We begin with a nanobody that has no settled way of sitting on its target: the modelling cannot place it with confidence. That target is subunit IIB of a PTS fructose transporter from the Terrabacteria group. Every structure and every shift in binding here comes from computation, and none from measurement.

The target's sequence is: MKIVAITSCATGIAHTYMAAEAIKKICKQKGHECKVEMQGALGIEDKLKDVDIKEADIIVFANDVGISKIERFDAYKDKIRKLTPHAVIQNPSIIFEE

The starting nanobody's sequence is: EVQLVESGGGVVQPGGSLRLSCAASGFTGPPEYVYWYRQAAGIERELIAAILIGDRIRYVDSVKGRFTISRDNSENTMYLQMNSLRAEDTGLYYCATEDVSPDGESTFYWGQGTLVTVSS

A model of the two together, with the target as the first chain:
Amino acid sequence: MKIVAITSCATGIAHTYMAAEAIKKICKQKGHECKVEMQGALGIEDKLKDVDIKEADIIVFANDVGISKIERFDAYKDKIRKLTPHAVIQNPSIIFEE
Amino acid sequence: EVQLVESGGGVVQPGGSLRLSCAASGFTGPPEYVYWYRQAAGIERELIAAILIGDRIRYVDSVKGRFTISRDNSENTMYLQMNSLRAEDTGLYYCATEDVSPDGESTFYWGQGTLVTVSS
Repeated sequence: MKIVAITSCATGIAHTYMAAEAIKKICKQKGHECKVEMQGALGIEDKLKDVDIKEADIIVFANDVGISKIERFDAYKDKIRKLTPHAVIQNPSIIFEE
Repeated sequence: EVQLVESGGGVVQPGGSLRLSCAASGFTGPPEYVYWYRQAAGIERELIAAILIGDRIRYVDSVKGRFTISRDNSENTMYLQMNSLRAEDTGLYYCATEDVSPDGESTFYWGQGTLVTVSS
């Protein structure tokens, strides 16, 4: 599968990056392709391209605060899984659950 | 008690260099999350450099290539090497660390700040 995610937390630091690492790790363990955009205090990192979003099987929002440029996902709402950074950090396999 | 004490600030001409130090005490081990913030007059404190989980290093674009964050765990000290300084780099510089509990709650520890002035 192809997984894309956005991580964002209230401080924009530890939980944003921890959630991104947790998602990348579980995807690698299960043999999935994975790209994670981090929207943190240091700006947007590893920004998803339009093709990444289009080709994704699952789109994960692991966020406590609003996501910048969320309109990129308007055509793909049926693939979006809305979670929190904490939930993903504690149990990353929830990204695969409905 | 956890304490962070910054040093190394001062007055420097544009194009100059400074090395900031942050002495840490009261931690049970080396902090995993090390941050440098700066605050210019009338502006909110901004994160400019970080050492993150897995020793990954990140910078805000305005300092990338000019500043280097580092640490020496044997001296329990964190550093910010600042090169090619510009007037816009003037401000109060803070080191910070973040302790994340098993519950996922985070606690920040802050230094008092060290002043860097870049002027002719």

Residues are numbered sequentially along each chain, without an antibody numbering scheme. Changes are always in the nanobody, and each candidate is built on and compared with the best design so far, which we call the reference.

Our first candidate, L52V in CDR2, is expected to be a stronger binder than the start. With a side chain one carbon smaller, the nanobody takes up a definite pose, and V52 rests against the target's helical residue Y17. Perhaps valine fits more easily beside that ring. This becomes the reference.

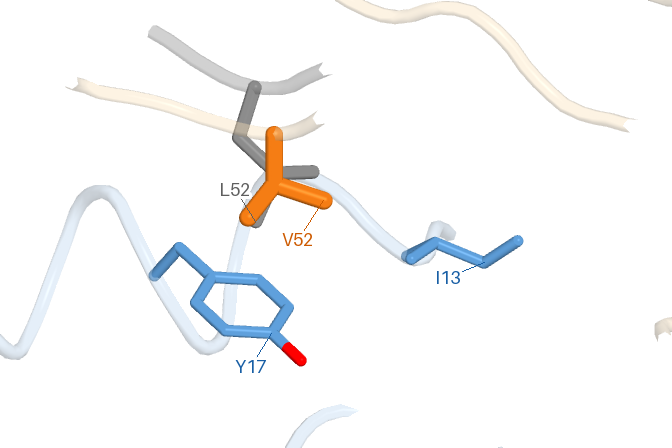
L52V near target I13 and Y17, with the old side chain in gray, the new one in orange and target residues in blue. These views use one predicted model apiece and draw its polar contacts as dashes; some don't hold up in repeat predictions, and the text doesn't count them.

In CDR1, Y35W is predicted to weaken binding severely. The tyrosine lies against target I13, whereas with tryptophan the complex can no longer be modelled reliably. The likely reading is that this spot cannot accommodate the larger double ring. We keep Y35.

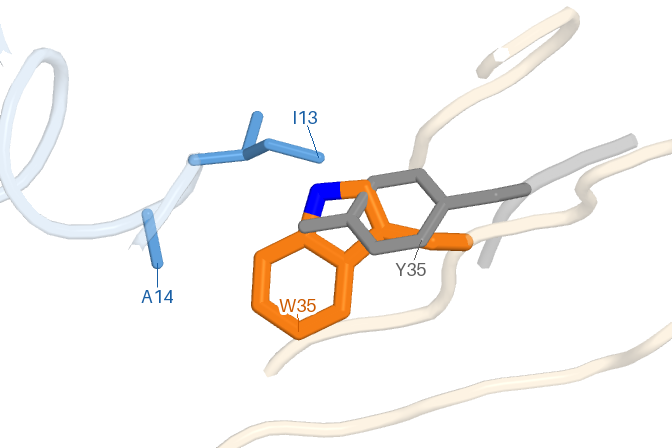
Y35W with target I13 and A14.

The next candidate pairs Y33F in CDR1 with I57T in CDR2, and is predicted to strengthen binding. F33 keeps the tyrosine's contact with target A14 and adds target M18, two nonpolar side chains that should suit a ring without a hydroxyl. Position 57 has no lasting contact before or after. That points toward F33, though we cannot separate the two changes. Both go forward.

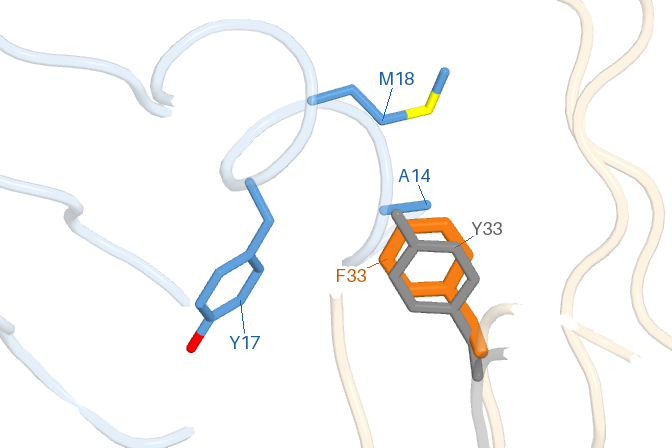
Y33F with target A14, Y17 and M18.

Combining V52I with E98N in CDR3 gives what is expected to be a far weaker binder. In the reference, V52 meets target Y17 and E98 meets target A14, but the candidate has no dependable pose. Extra bulk at 52 could be responsible, as could the shorter, uncharged side chain at 98. Neither is kept.

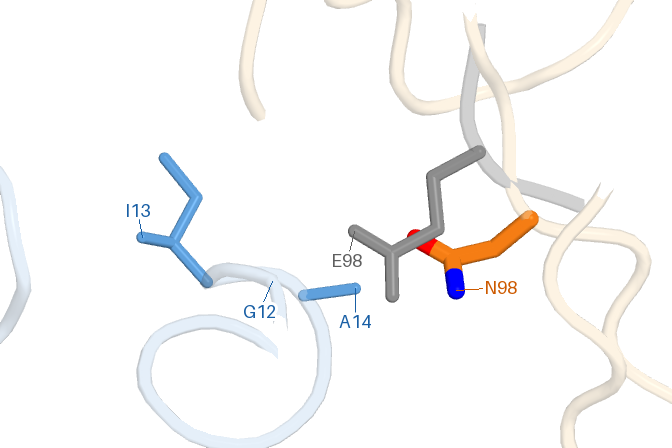
E98N with target G12, I13 and A14.

Now take V52L with G104Q in CDR3, a pair predicted to weaken binding. The restored leucine still reaches target Y17. G104, however, has a backbone hydrogen bond to target H15, while glutamine only grazes target H15 and H86. The nanobody's V100 and S101 pick up contacts with that same H15, and its I53 loses target Y17. The rearrangement seems a poor trade, whichever change drives it, and the reference stands.

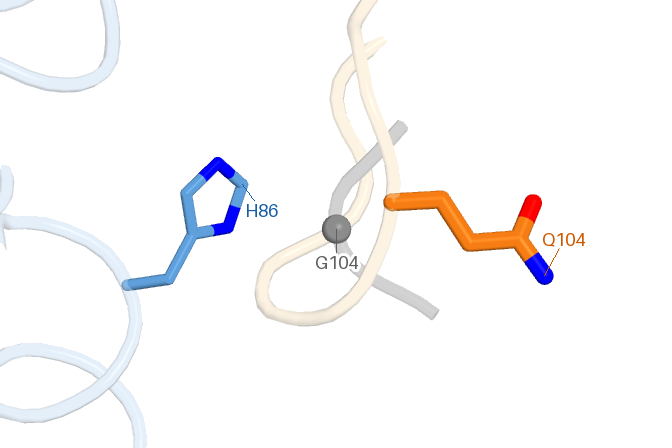
G104Q with target H86, the old binder laid onto the new pose.

Two CDR3 changes, P102L and S106Q, are together expected to make a weaker binder. Position 102 only brushes target Q90 with either side chain, while Q106 packs against target H15, which serine hardly reaches. These contacts do not explain the loss, although removing proline might loosen the loop. We leave both behind.

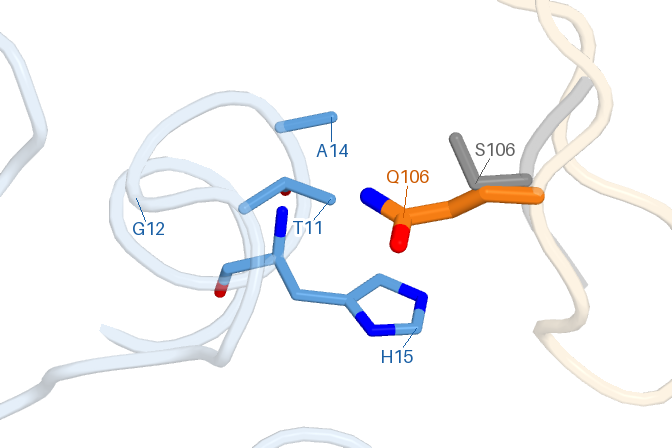
S106Q with target T11, G12, A14 and H15.

With I53L in CDR2, predicted binding is essentially unchanged. Both isomers lie against target Y17, M18 and E21, so the position of the branch appears to matter little. The reference keeps isoleucine.

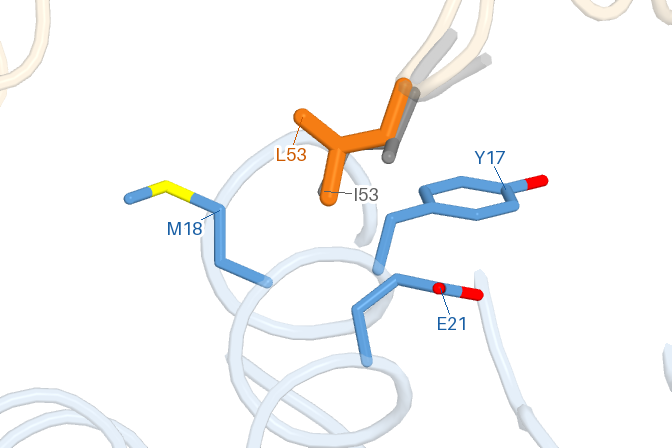
I53L with target Y17, M18 and E21.

G104L, on its own, is predicted to strengthen binding. Leucine preserves the backbone hydrogen bond to target H15 and adds packing against H86, I89 and Q90 on a target helix. Elsewhere, framework residue L47 gains target A41, and the nanobody's R58 gains target Y17. A nonpolar side chain plausibly covers a surface that glycine leaves bare and that glutamine, in its earlier pairing, scarcely reaches. L104 joins the reference.

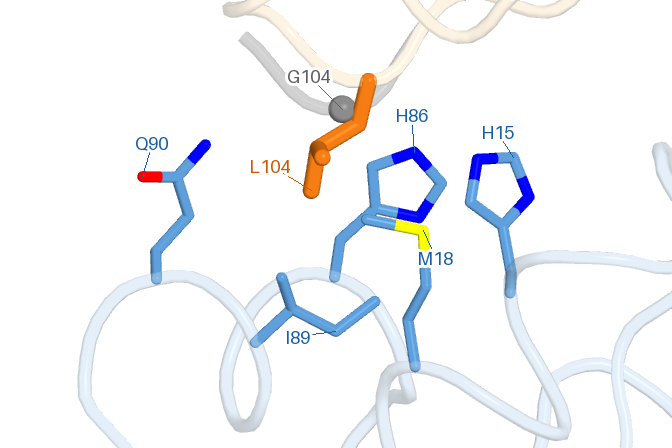
G104L with target H15, M18, H86, I89 and Q90.

Reversing a charge in CDR2 with R58D leaves predicted binding about level. Arginine packs against target Y17 and forms a salt bridge with target D46. Aspartate keeps the packing and hydrogen-bonds to that tyrosine, but brings its negative charge near target E45. Meanwhile the nanobody's R56 trades a salt bridge with target E21 for bridges with target E45 and D46. Gains and losses may simply cancel, and we do not adopt the change.

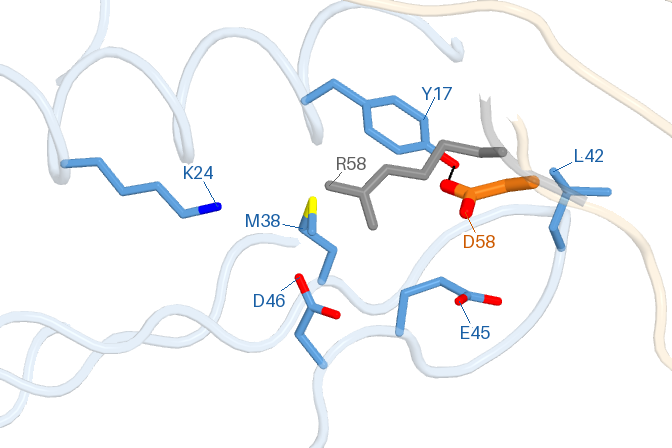
R58D with target Y17, K24, M38, L42, E45 and D46.

The candidate carrying I53Q is expected to bind about as well as the reference. Glutamine retains the contacts with target M18 and E21 and adds a hydrogen bond to the backbone of that methionine. Such a bond may only repay the cost of taking an amide out of water. Isoleucine stays.

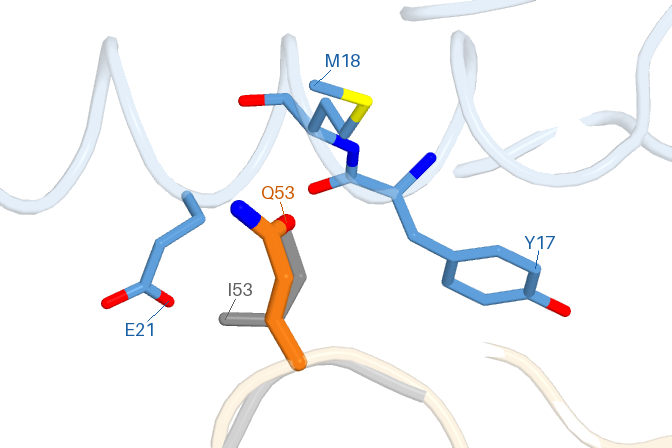
I53Q with target Y17, M18 and E21.

Back in CDR3, S106K is predicted to weaken binding. Serine only skims target G12 and H15, whereas lysine lies against that histidine and hydrogen-bonds to target T11. But look at the neighbours: the nanobody's E98 and F108 both lose target G12, and E98 also loses its hydrogen bond to the backbone of target I13. The long side chain seems to displace more than it contributes, so we keep serine.

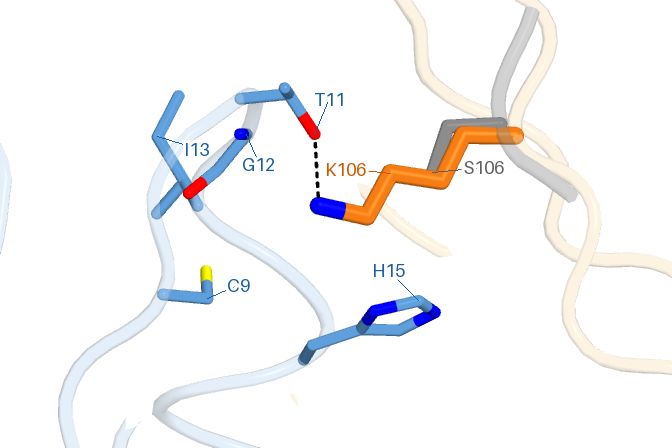
S106K with target C9, T11, G12, I13 and H15.

A candidate with F33H, V52K and L104M is expected to be a weaker binder. All three positions keep their partners, and K52 even adds a salt bridge to target E45. Elsewhere in the nanobody, V100 gains target H15, while L47 loses target A41 and R58 loses target Y17. Burying more polar groups at 33 and 52 may be costly, but we cannot single out one change. All three are dropped.

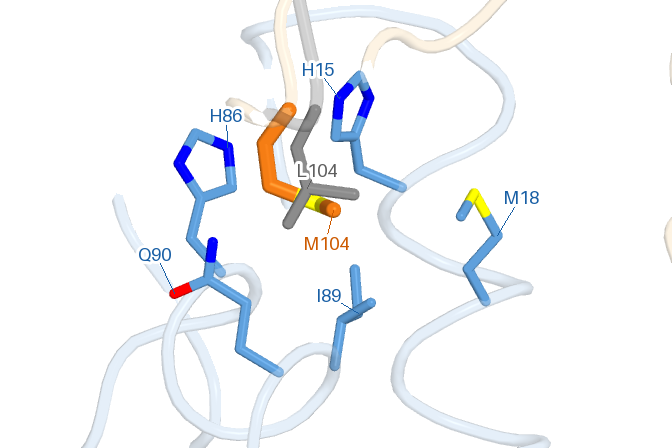
L104M with target H15, M18, H86, I89 and Q90.

Y59W in CDR2, together with L104P and F108P in CDR3, is predicted to weaken binding drastically. In the reference, Y59 hardly meets target L42, L104 holds target H15, H86, I89 and Q90, and F108 covers target G12 and I13. Afterwards no trustworthy pose remains. Proline restricts the backbone and lacks an amide hydrogen, so two new ones could well distort CDR3, though the tryptophan may contribute too. The reference is unchanged.

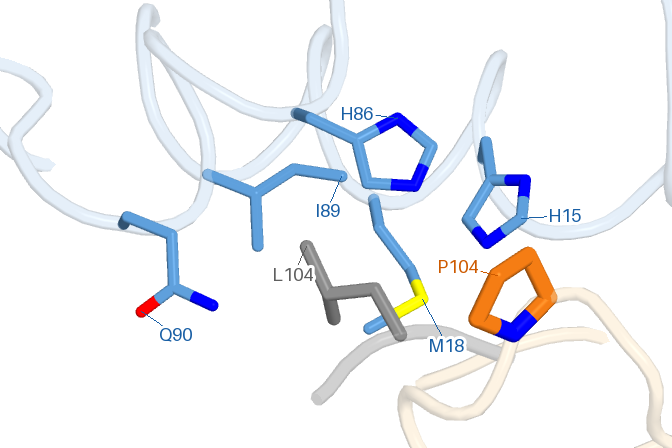
L104P with target H15, M18, H86, I89 and Q90, the variant laid onto the earlier design's pose.

V52T, R58M and P102S together give a candidate expected to be a stronger binder. Threonine, close to valine in shape, stays on target Y17, and position 102 remains at the fringe of target Q90. Methionine gives up arginine's contacts with target Y17 and D46 to lie against target I13, M38 and E45.

The surroundings adjust as well. The nanobody's F33 gains target Y17, its A50 gains target I13, and its Y35 hydrogen-bonds to that isoleucine's backbone. In exchange, L47 leaves target I13, and I53 leaves target M18 and E21. A snugger fit around target I13 is a reasonable explanation, but the credit belongs to the three changes as a set. All enter the reference.

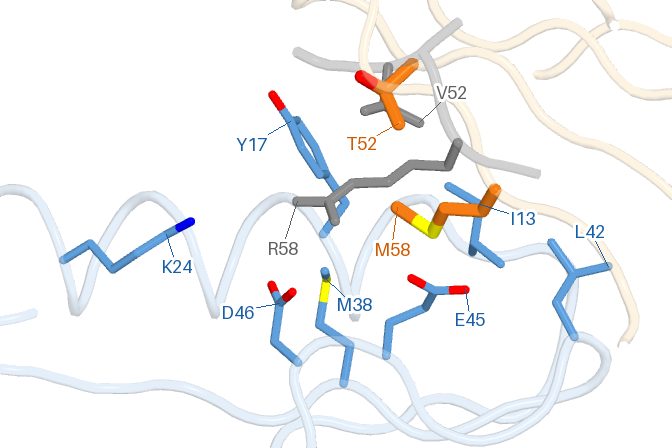
R58M and V52T with target I13, Y17, K24, M38, L42, E45 and D46.

In CDR2, R56Q is predicted to weaken binding. Arginine rests on target Y17 and forms salt bridges with target E45 and D46, while glutamine makes only glancing contact with target Y17, M38 and D46. Arginine's reach and its pairing with the acidic loop apparently outweigh any repulsion from nearby target K24. We retain R56.

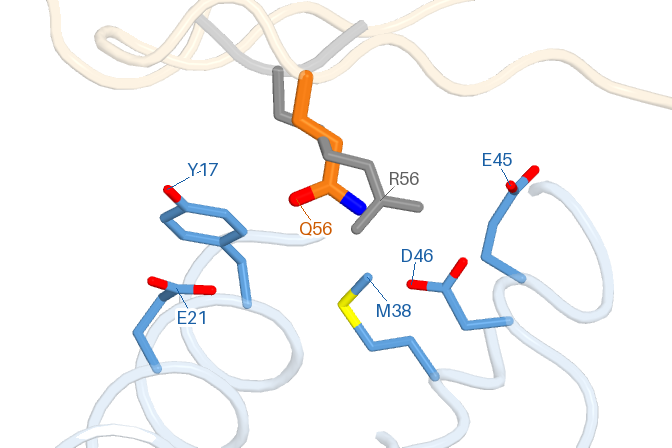
R56Q with target Y17, E21, M38, E45 and D46.

The single change E98M is expected to make a much weaker binder. Glutamate sits against target A14, and with methionine the nanobody's placement becomes uncertain. That modest contact does not account for so large an effect. An earlier reference shows E98 hydrogen-bonding to the backbone of target I13, so the carboxylate may suit the polar backbone here. E98 stays.

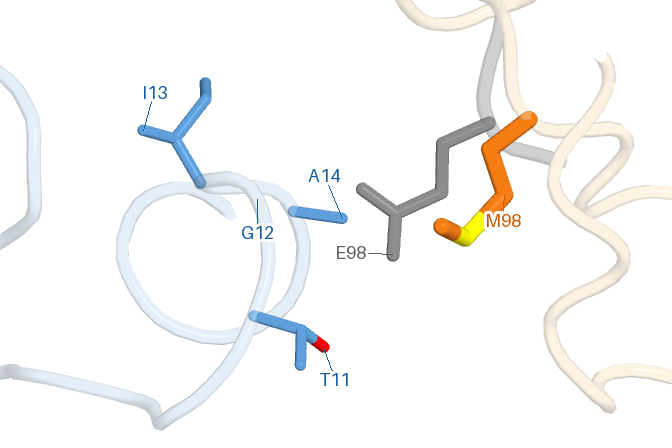
E98M with target T11, G12, I13 and A14, the variant laid onto the earlier design's pose.

Pairing Y35F with Y59I is predicted to weaken binding sharply. F35 still meets target I13, but it loses target G12 and the hydrogen bond to the I13 backbone. Position 59 goes from faint contact with target L42 and E45 to nothing steady. The nanobody's F33, L47 and A50 also lose contacts, while its I53 and M58 gain some. The missing hydroxyl at 35 is the natural suspect, although this pair does not isolate it. Both tyrosines remain.

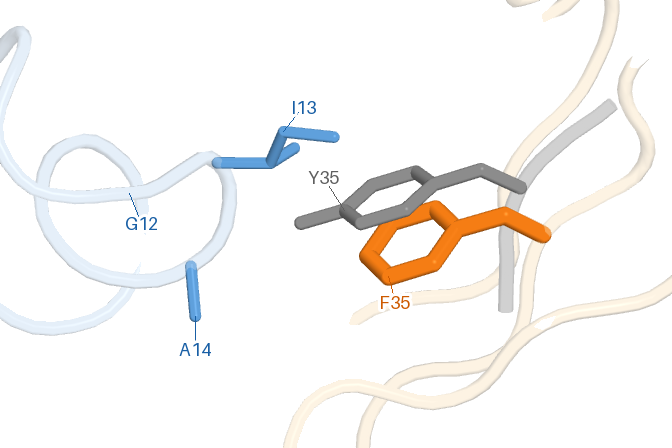
Y35F with target G12, I13 and A14.

G54A in CDR2 makes no appreciable difference to predicted binding. Either residue only skirts target Y17, and a new contact between the nanobody's L47 and target G12 brings no evident benefit. The added methyl group seems merely tolerated, and we keep glycine.

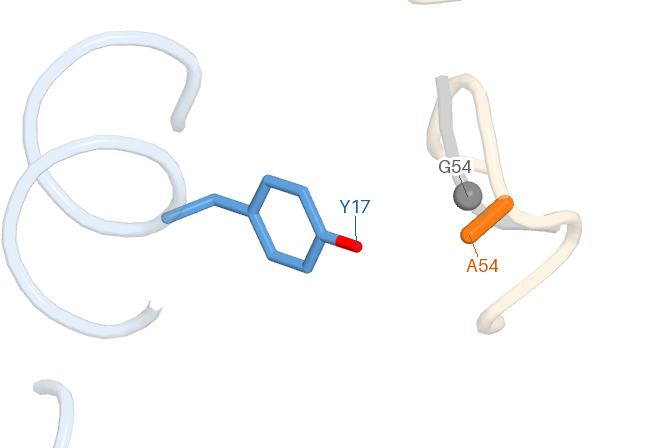
G54A with target Y17.

The best design overall is therefore the one produced by V52T, R58M and P102S. Relative to the start it carries Y33F, L52T, I57T, R58M, P102S and G104L. It has a confidently modelled interface and is expected to be a far stronger binder than the nanobody we began with.

Its sequence is: EVQLVESGGGVVQPGGSLRLSCAASGFTGPPEFVYWYRQAAGIERELIAAITIGDRTMYVDSVKGRFTISRDNSENTMYLQMNSLRAEDTGLYYCATEDVSSDLESTFYWGQGTLVTVSS

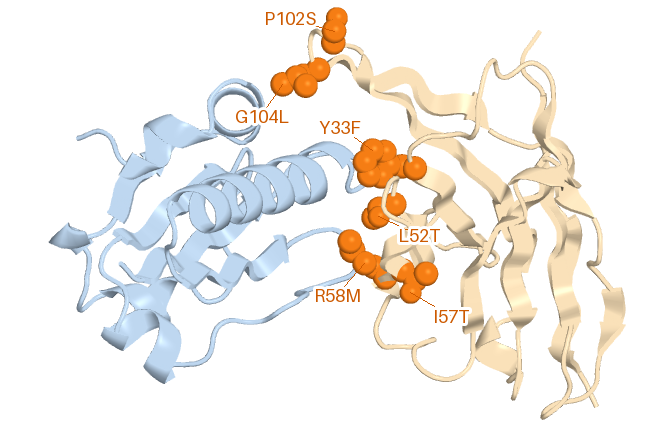
The whole final complex, with the target in pale blue, the binder in pale orange and the side chains that differ from the start as orange spheres.

So what does this target want from a binder? The predictions favor close, mostly nonpolar packing around its I13, A14, Y17 and M18. The nanobody supplies that with phenylalanine at 33, a compact residue such as valine or threonine at 52, and methionine at 58, supported by A50 and V100, while L47 covers target A41 and L42. At 104 they favor leucine, which reaches target H86, I89 and Q90 while keeping the backbone hydrogen bond to target H15.

They also favor a few well-placed polar groups on the nanobody: tyrosine at 35 bonding to the backbone of target I13, glutamate at 98 beside target A14, and arginine at 56 facing target E45 and D46, with framework K64 also pairing with target E45. Nanobody positions 53 and 54 tolerate the changes tried without gaining from them.

The predictions argue against tryptophan at 35, removing the charge at 56 or 98, and long side chains at 106. Less certainly, because those changes come in combinations, they discourage phenylalanine at 35 and prolines at 104 and 108. And they suggest judging any new hydrogen bond or salt bridge by what the rest of the interface gives up to make room for it.